Interviewer: The target is a LexA repressor DNA-binding domain-containing protein from Domibacillus, possibly just one domain of it: MLKQLSARQQKMLLYINEFVRTKNYPPTIREIGEAVELKSASTVKGHLDRLKESGYVTWEDRKPRTLRVTEKFIL

The starting design is an antibody Fv: VH: QVQLVQSGAEVKKPGESVKVSCKASGYTFTDYILHWVRQAPGQGLEWMGWIIPNRGTTQYNEKFKGRVTITADKSTSTAYMELSSLRSEDTAVYYCARYHIDDQYWGQGTTVTVSS VL: DIQMTQSPSSLSASVGDRVTITCKASQNILSLVAWYQQKPGKAPKLLISSGNTLQSGVPSRFSGSGSGTDFTLTISSLQPEDFATYFCQQLIRRTWTFGQGTKVEIK

In silico complex, binder last:
């Protein structure tokens, strides 16, 4: 079951999507945190985990810079 | 601080082309998408297209596809919008704007007047 | 494309009034709406960004609300400098679309 996204989570999706389109690689946890005004990496990771659980993002464990937005956000 | 400074006003005749420049400063030009938007007198805002300066990739509003070309010069941090085959209804203020999730920065606007 | 429909197209109000402007998206845009103020001869000024976030330097009498398809800009107590045209914009797609605008005039 998909969960309602918080305003900050929605901003994270928008930022990740735009970053990947412009850079052709995903942002780091630090870059995401700065963009949405979160200083704690663990807090950013917690939000990312919930976004992955909801199907909006995905990544490959233990592989750096594989974070990406899924087609669920686009539509 | 982010600034987008556009070229000066233009007066054109129907059938001519216009090229408006937008010089960016205060940020890394290649990191952000740049948009072009116009506003005819007394009308709302109309999106024309965007460019990814780092890659040169563009997308245009279908209304203008075929007449609009958006380019970027990374060495001068300057974007350009060229509109060809001008008509009187192309009379408008043309803006460049930089996207950001919490902010959008707008140029001051460039008035283009198309009259015979 | 995502259509943004504003209402009303214009309104008359007095200083001190509470003003409400609505914007409806043709499909779900989450909370990814922006609100702009524009005065004659000036570029649009961003008031509210995605997630109903008030921009720095914008008075707290401005607020945004809504999610999904229905969004509201509220001015809690209208001031003389607030007489302007207001636009909404969806932020979910890079193919930007704007509402038609709402002109707020002196009664």
């Amino acid at each position: 079951m998909l969960k309602q996204l918080s305003a900050r989570q929605q901003k994270m999706l928008l930022y990740i999507n735009e970053f990947v389109r412009t850079k052709n690689y995903p942002p780091t946890i630090r870059e995401i945190g700065e963009a949405v005004e979160l200083k704690s990496a663990s807090t950013v990771k917690g939000h990312l985990d919930r976004l992955k659980e909801s199907g909006y993002v995905t990544w490959e464990d233990r592989k750096p810079r594989t974070l990406r937005v899924t087609e669920k956000f686009i539509l | 601080q982010v600034q987008l400074v556009q070229s000066g006003a233009e007066v054109k005749k129907p059938g001519e082309s216009v090229k408006v420049s937008c010089k960016a400063s205060g940020y890394t030009f290649t990191d952000y998408i740049l948009h072009w938007v116009r506003q005819a007198p007394g009308q709302g805002l109309e999106w024309m297209g965007w460019i990814i300066p780092n890659r040169g990739t563009t997308q245009y509003n279908e209304k203008f596809k075929g007449r609009v070309t958006i380019t970027a010069d990374k060495s001068t941090s300057t974007a350009y919008m060229e509109l060809s085959s001008l008509r009187s209804e192309d009379t408008a203020v043309y803006y460049c704007a930089r996207y950001h999730i919490d902010d959008q920065y707008w140029g001051q606007g460039t008035t283009v007047t198309v009259s015979s | 494309d995502i259509q943004m429909t504003q209402s009303p197209s214009s309104l008359s109000a007095s200083v001190g009034d509470r003003v409400t402007i609505t914007c409806k998206a043709s499909q779900n845009i989450l909370s990814l709406v922006a609100w702009y103020q524009q005065k004659p001869g000036k570029a649009p000024k961003l008031l509210i960004s995605s997630g109903n976030t008030l921009q720095s330097g914008v008075p707290s009498r401005f607020s945004g609300s809504g999610s999904g398809t229905d969004f509201t800009l509220t001015i809690s107590s209208l001031q003389p400098e607030d007489f302007a045209t207001y636009f909404c914009q969806q932020l979910i797609r890079r193919t930007w679309t704007f509402g038609q605008g709402t002109k707020v005039e002196i009664k």

How does it sit on the target?

Designer: It has no reliable placement, so its contacts are unknown. Every structure and binding effect here is computed, and none is measured. Residues are numbered sequentially along each chain, without an antibody numbering scheme. Each step is compared with the parent sequence, the best design so far.

Interviewer: What comes of VH D102Y/VL L30Y, which puts tyrosines in CDR-H3 and CDR-L1?

Designer: Neither old residue has a known partner. Predicted affinity falls, and the extra aromatic surface leaves the placement just as uncertain.

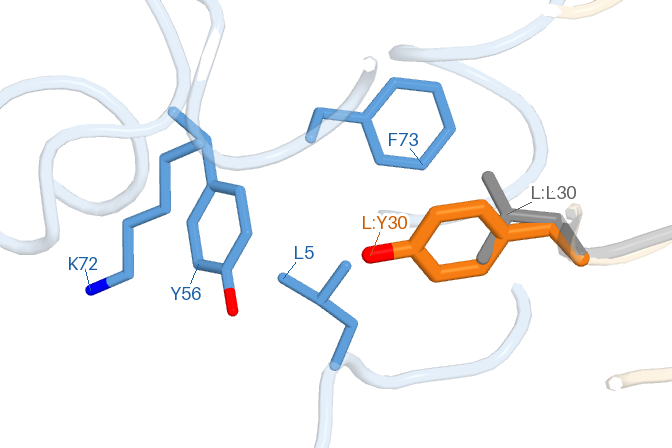
VL L30Y near target L5, Y56, K72 and F73, with the old binder laid onto the new pose, the old side chain gray, the new one orange and the target's residues blue. Each close-up shows one of several predicted models, with close polar atoms joined by dashes; some don't hold up in repeat predictions, and the text doesn't count them.

Interviewer: What about VL I92L, in CDR-L3?

Designer: This rearranges the branching of a hydrophobic side chain whose contacts are undefined. The variant is predicted to bind worse, and with no settled pose the reason is unclear.

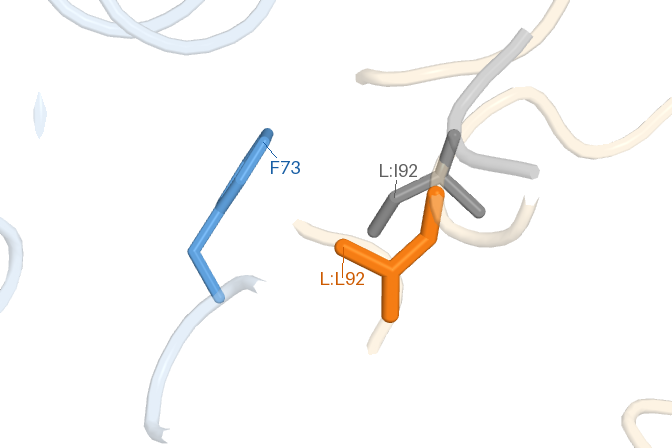
VL I92L beside target F73.

Interviewer: And VL L30R/L32N?

Designer: Two CDR-L1 leucines, neither reliably placed, give way to a charged and a polar residue. The result is inferior by the score. Losing hydrophobic surface may matter, but there are no trustworthy contacts to show it.

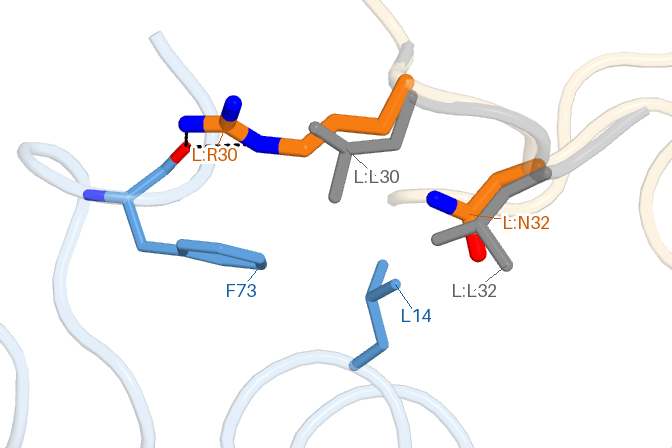
VL L30R/L32N near target L14 and F73, with the old binder laid onto the new pose.

Interviewer: How does VH D31N/I101N fare?

Designer: It removes a charge from CDR-H1 and a hydrophobic side chain from CDR-H3, both without established partners. This is expected to be a weaker binder. Its position stays unresolved, and neither mutation can be singled out.

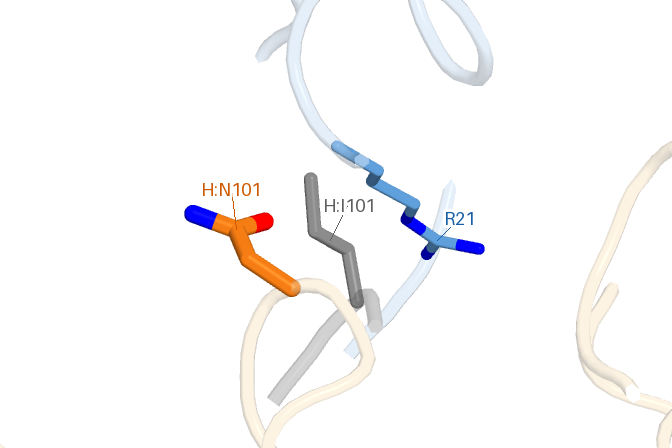
VH I101N near target R21, with the old binder laid onto the new pose.

Interviewer: What does VL S31V do?

Designer: It replaces a small polar CDR-L1 residue, contacts unknown, with a branched nonpolar one. Predicted affinity falls, and the structure is too uncertain to say why.

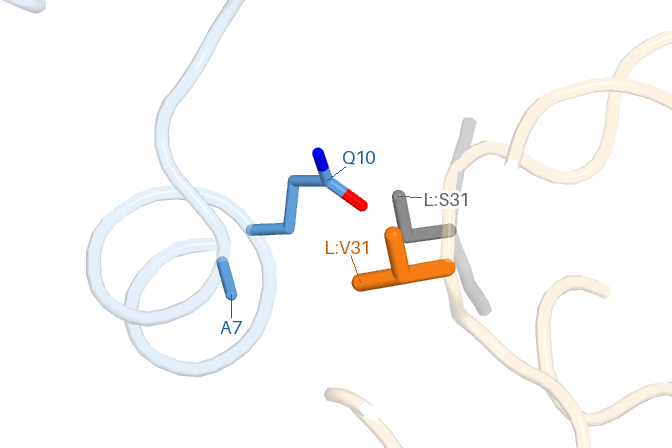
VL S31V beside target A7 and Q10.

Interviewer: Take VL G51A/R93I.

Designer: CDR-L2 gains a methyl group and CDR-L3 loses a positive charge, at positions with no assigned contacts. By the score, the pair is inferior. The Fv still finds no definite site.

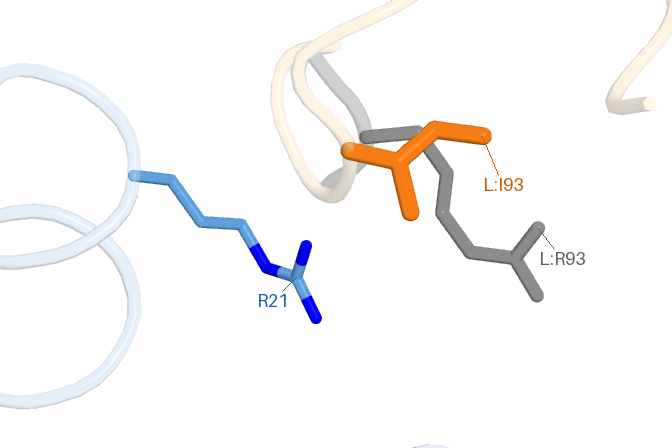
VL R93I near target R21, with the old binder laid onto the new pose.

Interviewer: What happens with VH R55G/VL T53G?

Designer: CDR-H2 and CDR-L2 each lose a side chain whose partners are undetermined. The design is predicted to bind worse. Glycine can loosen a loop, but without a firm pose that explanation is only a guess.

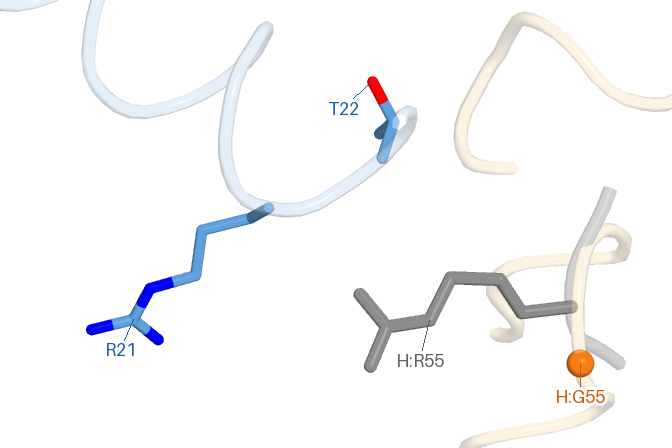
VH R55G near target R21 and T22.

Interviewer: Back in CDR-L1, how about VL S31D?

Designer: The same unplaced serine now becomes an acid. Predicted affinity drops, and no dependable contacts emerge.

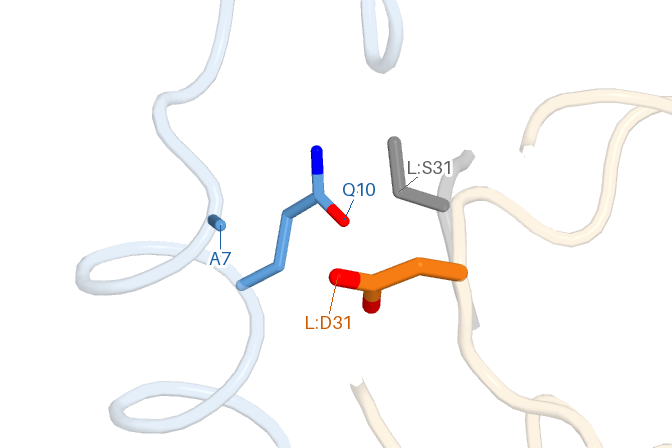
VL S31D beside target A7 and Q10.

Interviewer: And VL S31T?

Designer: That keeps the serine's hydroxyl and adds a methyl. It is expected to be a weaker binder, again with an uncertain pose. Valine, aspartate and threonine are all larger than serine, but no contacts establish size as the cause. The starting design remains the parent sequence.

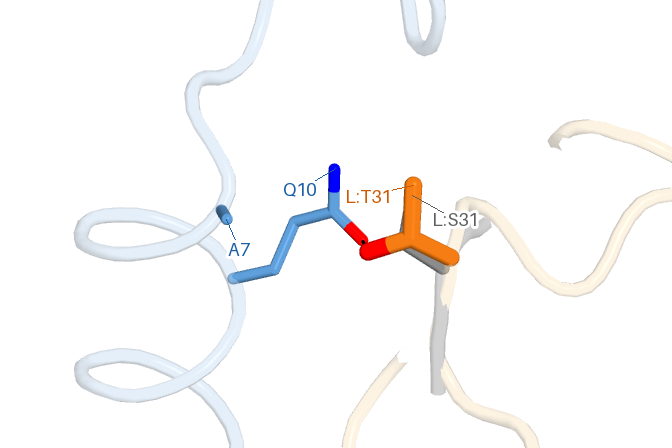
VL S31T beside target A7 and Q10.

Interviewer: What does VH I33T do in CDR-H1?

Designer: The isoleucine has no identifiable partner. With threonine there, predicted affinity rises sharply, and this becomes the parent sequence. The Fv now takes a defined position, with VH T33 hydrogen-bonding to target E18, on a helix. Both side chains branch at the same carbon, but only threonine has a hydroxyl to offer a carboxylate. This mutation comes alone, so it earns the credit, and the likely reason is that a polar group suits this charged spot better than a hydrocarbon.

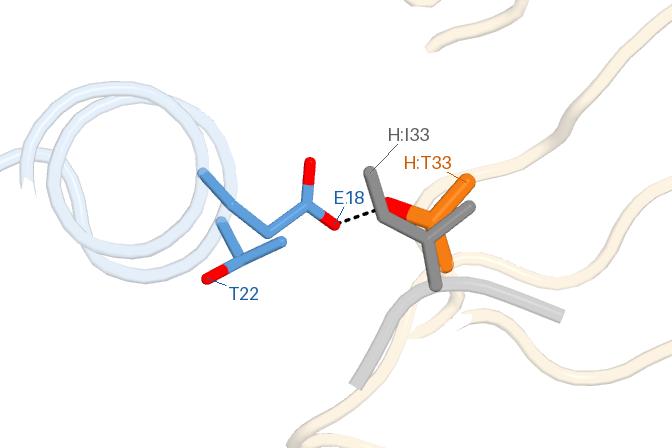
VH I33T beside target E18 and T22.

Interviewer: On that background, what about VL L30W/S50I?

Designer: VL L30 rests against target Q10 and F73, while VL S50, in CDR-L2, only grazes target K11 and L14. The double mutant is predicted to bind better and is carried forward. The tryptophan keeps the leucine's partners and also reaches the target's loop residues L5 and Y56. The isoleucine makes fuller contact with K11 and L14, and VL I92 now meets target I74.

Both mutations probably bury more nonpolar surface, since a broad ring can span several side chains and even a lysine has a hydrocarbon stem to lean on. Their separate shares are unknown.

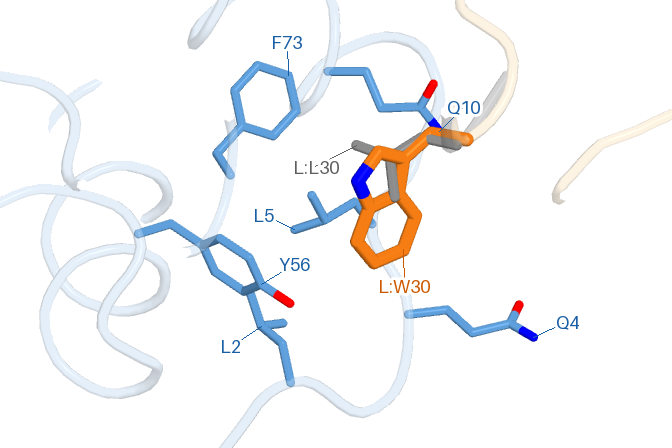
VL L30W with target L2, Q4, L5, Q10, Y56 and F73.

Interviewer: How does VH I52Q/VL W30L compare?

Designer: VH I52, in CDR-H2, lies against target R21 and T22, and VL W30 covers target L5, Q10, Y56 and F73. The variant is expected to be a much weaker binder, so it is dropped. Glutamine retains T22 but loses R21, leucine gives up L5 and Y56, and VL I92 parts from target I74. Thinner packing in both chains plausibly explains the large fall, though it cannot be divided between the mutations.

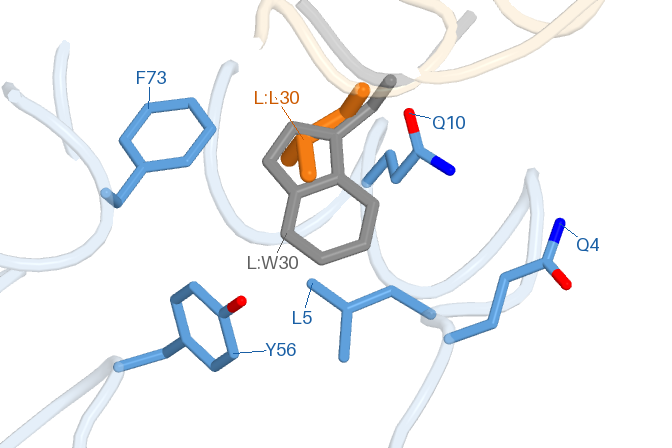
VL W30L with target Q4, L5, Q10, Y56 and F73.

Interviewer: What of VL I92L/R94T, both in CDR-L3?

Designer: VL I92 touches target I74. VL R94 forms a salt bridge with target E18, but also presses against target R21, putting two positive charges close together. Predicted affinity rises, and the pair joins the parent sequence. VL L92 contacts both F73 and I74. VL T94 stays against R21, with neither the salt bridge nor the repulsion, and VH D31 gains a hydrogen bond from its backbone to target T22.

Relief of repulsion and wider packing may together outweigh the lost salt bridge. VL I92L alone is inferior by the score in the starting design, so any benefit it brings seems to depend on its surroundings.

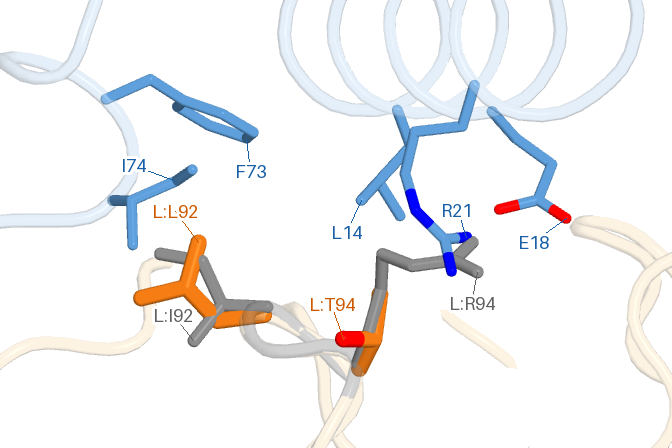
VL I92L/R94T with target L14, E18, R21, F73 and I74.

Interviewer: And VL W30L/R93S?

Designer: In this parent sequence, VL W30 has its four packing partners plus a hydrogen bond to the backbone of target F73. VL R93 leans on target I74. The variant is predicted to bind worse and is set aside. Leucine keeps only Q10, serine touches target L75 instead of I74, and VH Y99 loses contact with target E18.

There are gains too: VH T33 makes a backbone hydrogen bond to E18, and VH R55 touches and hydrogen-bonds to target N24. Apparently these do not compensate. Both variants that remove the tryptophan lose ground, which suggests it matters, though each carries a second mutation.

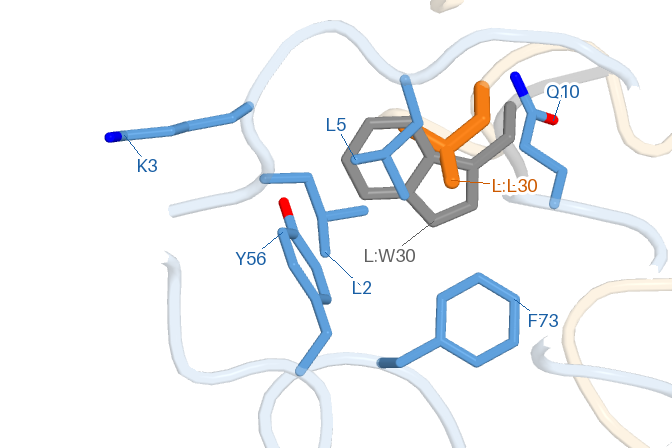
VL W30L with target L2, K3, L5, Q10, Y56 and F73.

Interviewer: What does VH W50I do in CDR-H2?

Designer: This tryptophan only brushes target R21. With isoleucine, predicted affinity falls, and the parent sequence stands. The new side chain brushes R21 too, so the direct contact explains little. Elsewhere, VH D31 loses its backbone hydrogen bond to target T22 and its packing against K23, and VH Y99 leaves target E18. The large ring may hold the neighboring loops in position.

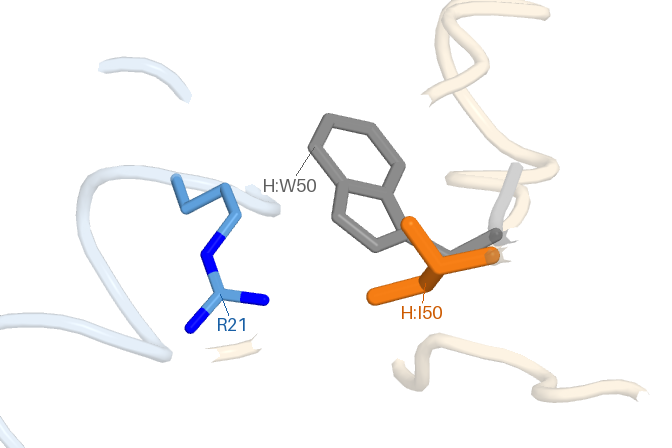
VH W50I beside target R21.

Interviewer: Which design comes out best overall?

Designer: The one with VH I33T and VL L30W/S50I/I92L/R94T, which is predicted to bind far better than the start and has a confidently modelled interface: VH: QVQLVQSGAEVKKPGESVKVSCKASGYTFTDYTLHWVRQAPGQGLEWMGWIIPNRGTTQYNEKFKGRVTITADKSTSTAYMELSSLRSEDTAVYYCARYHIDDQYWGQGTTVTVSS VL: DIQMTQSPSSLSASVGDRVTITCKASQNIWSLVAWYQQKPGKAPKLLISIGNTLQSGVPSRFSGSGSGTDFTLTISSLQPEDFATYFCQQLLRTTWTFGQGTKVEIK

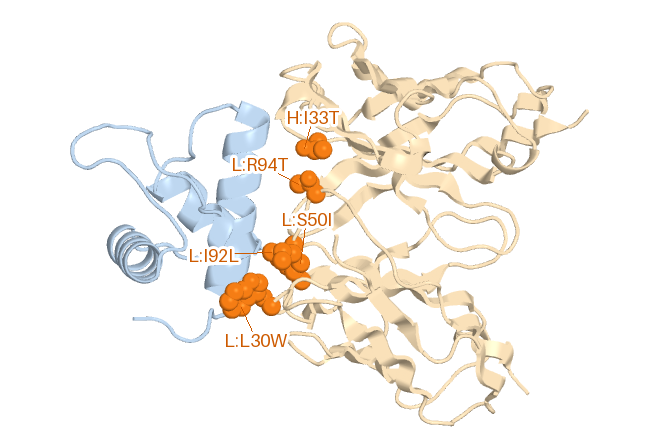
The whole final complex, with the target pale blue, the binder pale orange and the side chains that differ from the start as orange spheres.

Interviewer: So what does this target want from a binder?

Designer: The predictions favor polar partners for the target's stretch from E18 to K23. The clearest case is a small hydroxyl side chain at VH 33, which in the final design hydrogen-bonds to E18 and R21. VH D31 forms a salt bridge with K23, and VH N54 and R55 hydrogen-bond to the backbone of T22 and R21, respectively. VH I52 adds nonpolar packing against those same two residues, and VH Y99 lies against E18.

Beside that, the predictions favor broad hydrophobic cover. A large aromatic, tryptophan, at VL 30 spans target L5, Q10, Y56 and F73, while the backbone of VL S31 hydrogen-bonds to Q10. Aliphatic side chains at VL 32, VL 50 and VH 101 surround target L14, and VH D102 offers an acid to target K11. VL L92 covers target F73 and I74, with VL R93 also against I74. Many of these roles rest on modelled contacts rather than isolated mutations.

The predictions argue against isoleucine at VH 33 and, less directly, against a positive charge at VL 94 beside target R21, a smaller residue at VL 30 or glutamine at VH 52. They also favor keeping VH W50, which scarcely meets the target but appears to support the residues that do.